Q: What chemical problem does this site pose for a binder?

A: The target, a CipC-like antibiotic response protein from leotiomyceta, presents a helical surface where oily and aromatic side chains lie among charges of both signs. A binder has to cover the greasy parts without stranding a charge. The structures and binding effects discussed here are all predicted, and none is measured.

Q: These are the starting sequences.

Target: MFGWDDAQQSHQEVYGQGGYDNQAKFSHELIGGAAAFEGMKLFEDRQRSEGKPVSHQFAKELLAGFVGGEVDKLAETKGMDAWDAEQAKRKGKQQAENMYDQHYDGMDQYNPNQRDQPNFNY

Binder, an 81-residue minibinder: SEKEEFYAALLEKEKERLSSKFAEIEARKEDKDTKRVLYDVFLMVAESHLKFYKKNGVSDEKIDKVQDEIYKKYEELIKKL

Computed backbone of the complex, before any changes:
């Protein structure tokens, strides 16, 4: 259910409001969505710099790595314990996979030469 | 400032977290190509974090020092593959 609009909204709430003064407010879904948006951006940056097609399965593994790393940063900024961070990772990875499926629907593999990257500007 | 000190402390934690992640990847029973991709991914993640800390006021001197340390570790691990 969570997709691009939800991730953009989560990203705006987490990064646009600053994290320093507001540690107790963020749910796993909010952290996960913000991380999914930023993780997708990092994934696209790397893979489009490479310019090579890869399987959907491999693309999703790389995407999960970027999302997990972004959750780690947010979890440390928000003072989350390991259990809360793991829950946010699961939510963020699932949302990023949904976003990937939505954008690359109909393709046999990830191919940066056949579809433009998502719009990350808002 | 308190904001700068907060993010400078996160910068130091970044070094420890990345070092732990690199050690985890090194210990995996994965082929060299998979390990290389994983090292690249987490290096990119760390660089994104450093940009964030810089935007929040951490000095260029502190950022550059950690970045140099991170690249040195990365290069050592790639060389072992």
């Amino acid at each position: 259910m969570f997709g691009w609009d939800d991730a953009q909204q989560s990203h705006q709430e987490v990064y646009g409001q600053g994290g320093y003064d507001n540690q107790a407010k963020f749910s796993h879904e909010l952290i996960g969505g913000a991380a999914a948006f930023e993780g997708m951006k990092l994934f696209e940056d790397r893979q489009r710099s490479e310019g090579k097609p890869v399987s959907h399965q491999f693309a999703k593994e790389l995407l999960a790595g970027f999302v997990g790393g972004e959750v780690d940063k947010l979890a440390e900024t928000k003072g989350m314990d390991a259990w809360d961070a793991e829950q946010a990772k699961r939510k963020g990875k699932q949302q990023a996979e949904n976003m990937y499926d939505q954008h690359y629907d109909g393709m046999d593999q990830y191919n940066p030469n056949q579809r433009d990257q998502p719009n990350f500007n808002y | 400032s308190e904001k700068e000190e907060f993010y400078a402390a996160l910068l130091e934690k970044e070094k420890e977290r990345l070092s732990s992640k690199f050690a985890e990847i090194e210990a995996r029973k994965e082929d060299k190509d998979t390990k290389r991709v994983l090292y690249d991914v987490f290096l990119m993640v760390a660089e994104s974090h450093l940009k964030f800390y810089k935007k929040n006021g951490v000095s260029d001197e502190k950022i550059d020092k950690v970045q140099d340390e991170i690249y040195k570790k990365y290069e050592e691990l790639i060389k072992k593959l």

How do they meet?

A: The binder's helix 2 runs along the target, with V37, V41, M44 and V45 covering a stretch that includes the target's F58, L62, F66 and G69. Binder D40 pairs with target R46, while R17 on binder helix 1 pairs with target D72 and E76. Each mutant is compared with the incumbent, the best design so far.

Q: What happens with H to F at position 49?

A: Computed binding goes down. On helix 2, H49 lies against the target's G69 and K73 and hydrogen-bonds to the G69 backbone. Phenylalanine cannot make that bond, which may be why the mutant has no reliable placement. The starting design stays.

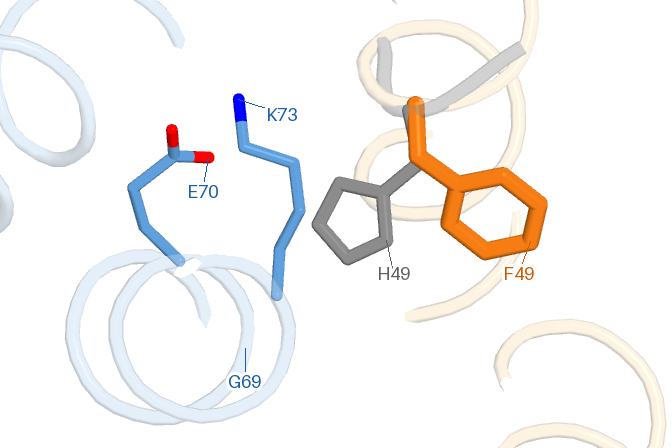
H to F at binder position 49, overlaid on the earlier pose near target G69, E70 and K73, with the old side chain gray, the new one orange and target residues blue. Each close-up shows one of several predicted models, with close polar atoms joined by dashes; the discussion ignores those that don't recur across predictions.

Q: And E to A at position 2, with R to I at position 28?

A: This mutant outperforms in silico and becomes the incumbent. Neither position, in helix 1 and a loop respectively, touches the target steadily before or after. Elsewhere, binder D40 settles against target R46, and binder R17 loses target D72. The contacts do not explain the gain, and neither swap can take the credit alone.

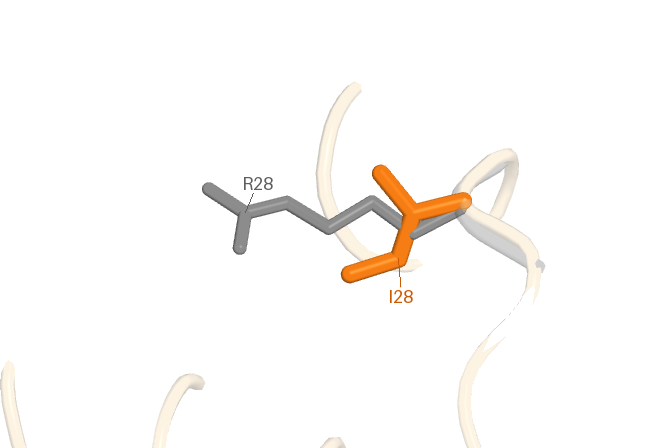
R to I at binder position 28, with the old binder overlaid on the new pose and no target residue near enough to draw.

Q: What about A to W at position 46?

A: The modelled interaction gets much weaker, so alanine stays. Binder A46, on helix 2, has no steady target contact, and with tryptophan there is no dependable pose. The large ring probably crowds the binder's own helices or the neighboring interface.

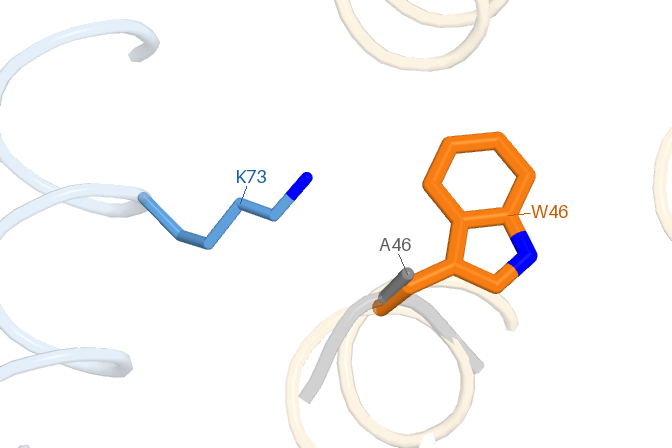
A to W at binder position 46, with target K73.

Q: How about F to N at position 6, with F to P at position 52?

A: Computed binding falls sharply, and the pair is dropped. Binder F6 on helix 1 only grazes target T77, while F52 on helix 2 rests on target Y15. The mutant finds no convincing pose. Proline is the likelier culprit, since it removes the ring and disrupts helical hydrogen bonding, but this pair cannot separate the two effects.

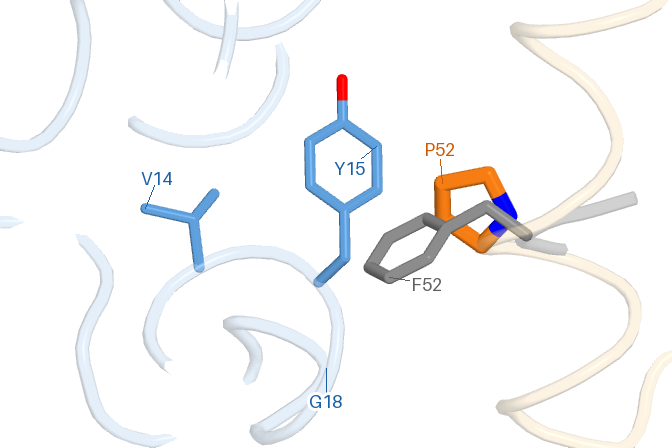
F to P at binder position 52, overlaid on the earlier pose near target V14, Y15 and G18.

Q: What does F to Y at position 6 do?

A: It makes the modelled interaction stronger and is carried forward. Where phenylalanine just brushed target T77, tyrosine hydrogen-bonds to that residue's backbone and leans on target Y20. Binder Y7 also reaches Y20, and binder S48 meets target E38. The added hydroxyl plausibly helps anchor this end of helix 1.

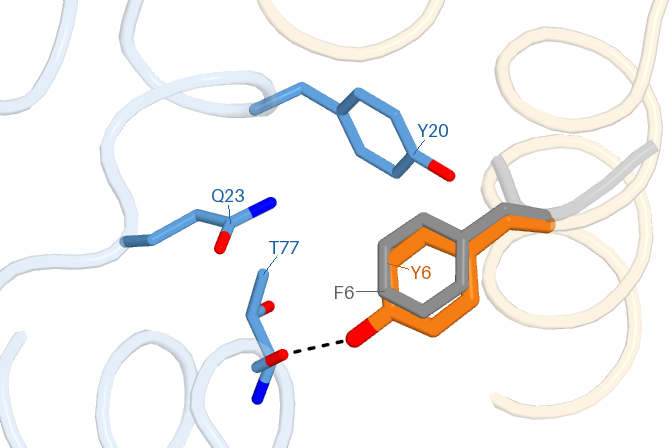
F to Y at binder position 6, with target Y20, Q23 and T77.

Q: Take R to I at position 17, with R to H at position 36.

A: That mutant underperforms in silico and is set aside. Binder R17 forms a salt bridge with target E76, though it also sits near the like-charged target K73. Isoleucine hardly reaches E76. On helix 2, R36 similarly pairs with target E50 while close to target R46, and histidine makes no steady contact. Losing both bridges seems to outweigh any relief from repulsion.

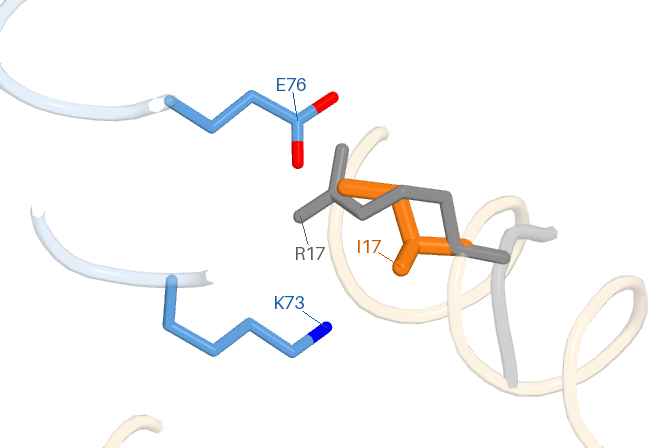
R to I at binder position 17, with target K73 and E76.

Q: What comes of I to R at position 28, with M to E at position 44?

A: Computed binding goes down a long way, and the incumbent holds. Both new residues find salt bridges in a shifted pose, binder R28 with target E61 and binder E44 with target R46. However, M44 had nestled among the target's L42, D45, R46 and F66, and that packing disappears. Since the starting design already has R28, suspicion falls on putting a charge where methionine covered an oily patch.

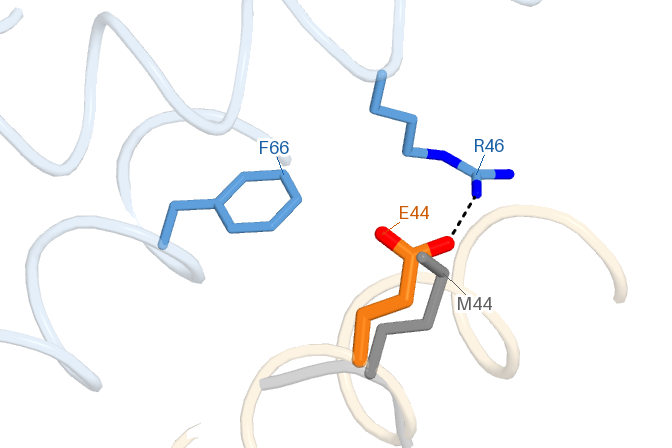
M to E at binder position 44 near target R46 and F66, with the old binder overlaid on the new pose.

Q: And V to Q at position 37, with F to Y at position 52?

A: The modelled interaction gets weaker, so the pair is not kept. Binder V37 lightly touches the target's R46, F58 and L62. Glutamine lies against R46 and F58 and hydrogen-bonds to R46, but leaves L62. The ring at binder position 52 moves from target Y15 to K73. The pose shifts, with contacts gained and lost on both helices, so neither swap can be blamed from this mutant alone.

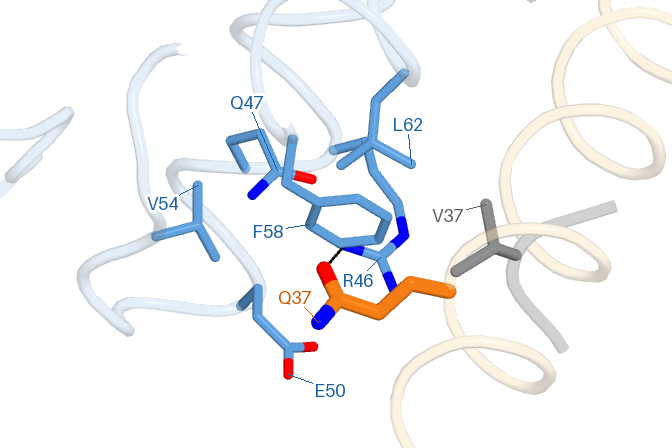
V to Q at binder position 37, with target R46, Q47, E50, V54, F58 and L62.

Q: What about Y to N at position 6, with E to M at position 14?

A: Computed binding goes up, making this the new incumbent. Yet binder Y6 gives up target Y20 and T77, binder E14 gives up a salt bridge with target K73, and neither replacement has a steady contact. The pose shifts: binder Y7 meets target T77, L10 meets target E76, and V37 meets target R46. That reseating may account for the gain, which belongs to the pair. Evidently the tyrosine anchor is dispensable.

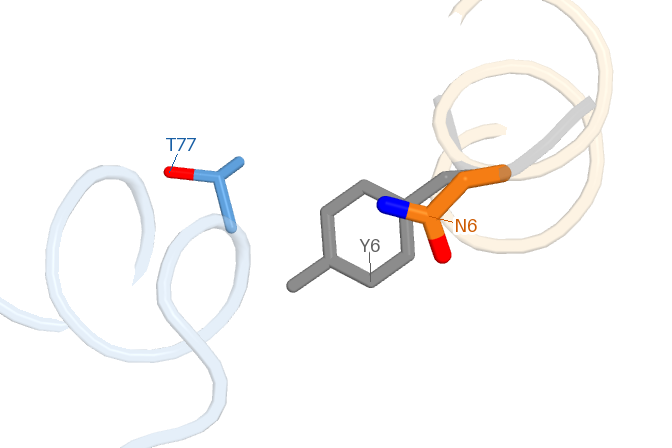
Y to N at binder position 6 near target T77, with the old binder overlaid on the new pose.

Q: How does L to E at position 10 fare, with R to G at position 17?

A: It underperforms badly in silico and is discarded. Binder L10 covers target E76 and T77, whereas glutamate keeps only T77 and brings negative charge toward an acidic area. Glycine forfeits the salt bridge from binder R17 to target E76 and may loosen helix 1. The pose shifts, and helix 2 loses some packing too. Either swap could contribute.

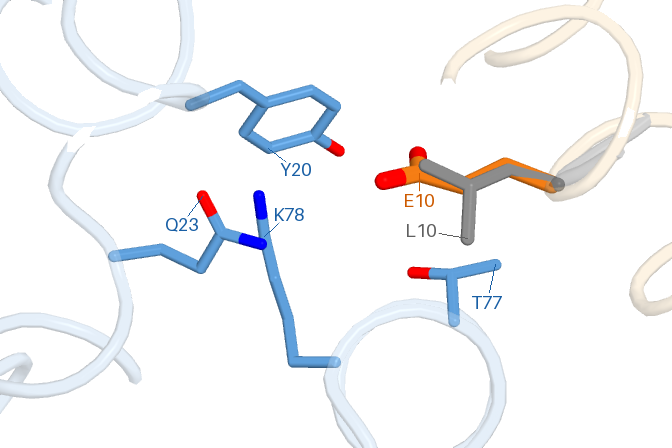
L to E at binder position 10 near target Y20, Q23, T77 and K78, with the old binder overlaid on the new pose.

Q: What happens with F to L at position 52?

A: The modelled interaction weakens, and phenylalanine stays. In the incumbent's pose, binder F52 sits among the target's Y15, Y20, K73, L74 and T77. Leucine loses Y15 and L74, which suggests that a smaller oily side chain fills this pocket less well than a flat ring.

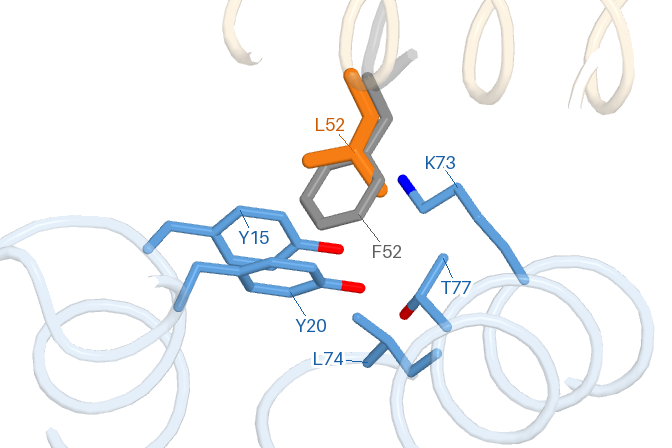
F to L at binder position 52, with target Y15, Y20, K73, L74 and T77.

Q: And F to Y at position 52 by itself?

A: Computed binding rises, and this mutant takes over as incumbent. Tyrosine keeps the target's Y15, K73, L74 and T77, letting go of Y20. Binder K13 gains contact with target E76 and R17 regains its bridge to target D72, though binder Y7 leaves T77. No hydrogen bond appears for the hydroxyl, so the benefit may come from how the binder sits. The earlier loss with this swap may reflect its partner Q37 or the different background.

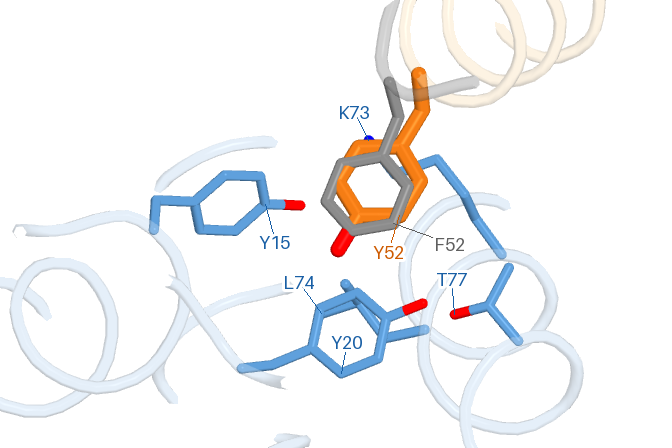
F to Y at binder position 52, with target Y15, Y20, K73, L74 and T77.

Q: Consider V to Y at position 41, with M to A at position 44.

A: The modelled interaction becomes far weaker, and both swaps are dropped. Binder V41 fits against the target's L62, G65 and F66, and M44 against its L42, R46 and F66. The mutant has no trustworthy pose. Tyrosine may be too bulky so close to the target's helix, while alanine probably leaves a gap.

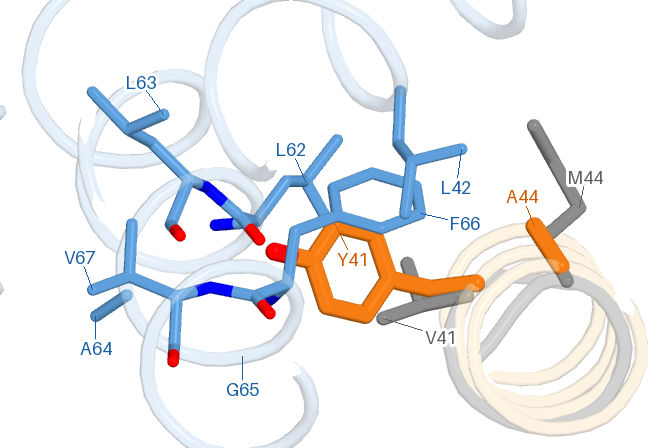
V to Y at binder position 41 and M to A at position 44, overlaid on the earlier pose near target L42 and L62 through V67.

Q: What about V to I at position 37, with Y to E at position 52?

A: Computed binding drops steeply, leaving the incumbent in place. Isoleucine keeps valine's contacts with target F58 and L62 but loses R46. Glutamate retains only target K73, abandoning Y15, L74 and T77. Emptying that pocket looks like the larger cost, although the swaps are not separated.

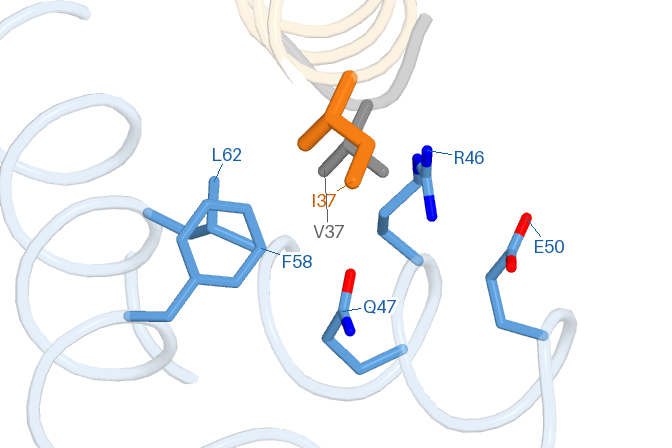
V to I at binder position 37, with target R46, Q47, E50, F58 and L62.

Q: How about Y to F at position 53?

A: It underperforms in silico by a wide margin, so tyrosine stays. Y53 on helix 2 rests against target T77, while phenylalanine makes no steady contact, and binder R17 loses its bridge to target D72. The hydroxyl may help position the binder's helices, but the contacts do not fully explain so large an effect.

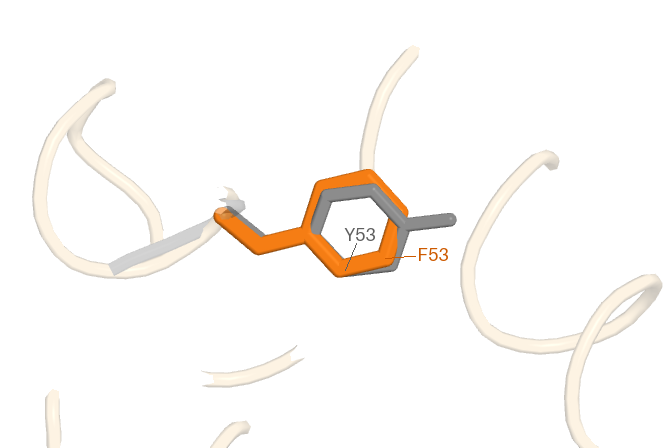
Y to F at binder position 53, with the old binder overlaid on the new pose and no target residue near enough to draw.

Q: And K to R at position 13?

A: Computed binding is essentially unchanged, and the incumbent keeps its lysine. From helix 1, either residue lies against target E76 and forms a salt bridge with it. A long, positive side chain appears sufficient in either form.

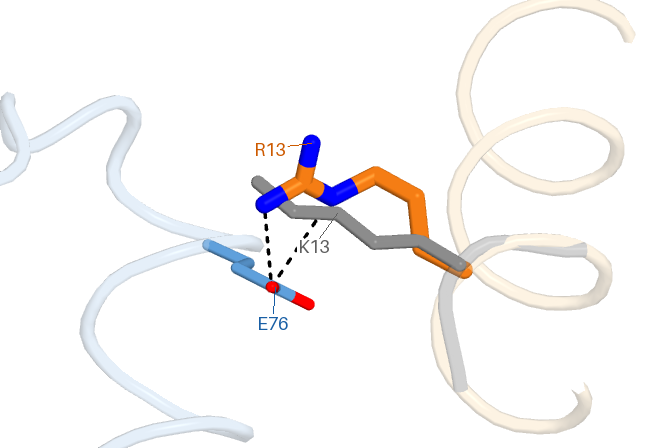
K to R at binder position 13, with target E76.

Q: What does Y to R at position 52 do?

A: The modelled interaction gets much weaker, and the swap is not kept. Binder Y52 sits among the target's Y15, K73, L74 and T77, but the arginine mutant has no credible pose. It removes the ring and would put positive charge beside K73, both plausible penalties.

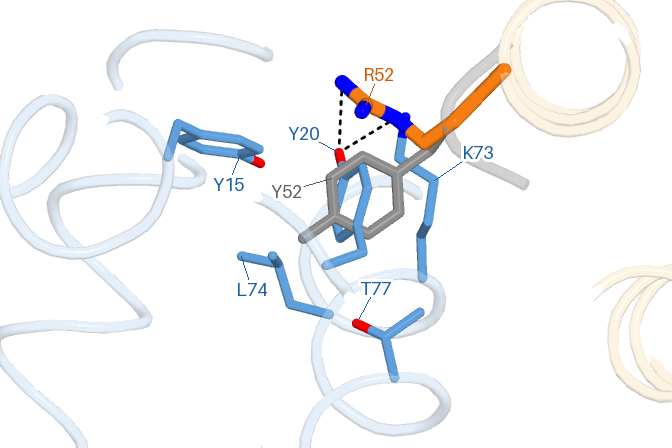
Y to R at binder position 52, with target Y15, Y20, K73, L74 and T77.

Q: Which design comes out best overall?

A: The incumbent from the lone F to Y swap at position 52. Relative to the start, it also carries E to A at position 2, F to N at position 6, E to M at position 14 and R to I at position 28. Its computed binding is far stronger than the starting design's, and its interface is predicted with confidence.

Final binder: SAKEENYAALLEKMKERLSSKFAEIEAIKEDKDTKRVLYDVFLMVAESHLKYYKKNGVSDEKIDKVQDEIYKKYEELIKKL

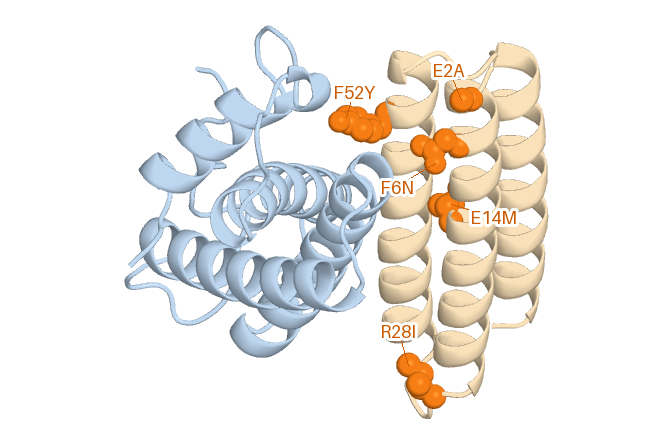
The whole final complex, with the target pale blue, the binder pale orange and side chains that differ from the start as orange spheres.

Q: So what does this target want from a binder?

A: The predictions favor a snug, oily face on helix 2, with compact valines at 37, 41 and 45 and a flexible methionine at 44 covering the target's L42, F58, L62, G65, F66 and G69. They favor an aromatic ring at binder position 52, with tyrosine the best tried, in the pocket formed by target Y15, K73, L74 and T77. Beside it, they prefer tyrosine at 53 and histidine at 49 to phenylalanine.

Around that core, the favored design has polar partners: binder D40 for target R46, S48 for target E70 and K73, lysine or arginine at 13 for target E76, and R17 for target D72 and E76. Binder L10 covers target E76 and T77.

The predictions argue against great bulk at binder position 46 and against leucine or arginine at 52. With less certainty, because these swaps came in pairs, they also disfavor bulk at 41, alanine or glutamate at 44, proline or glutamate at 52, glutamate at 10 and losing the arginine at 17. In these models, a new salt bridge or hydrogen bond is no guarantee of a gain when it comes at the expense of packing.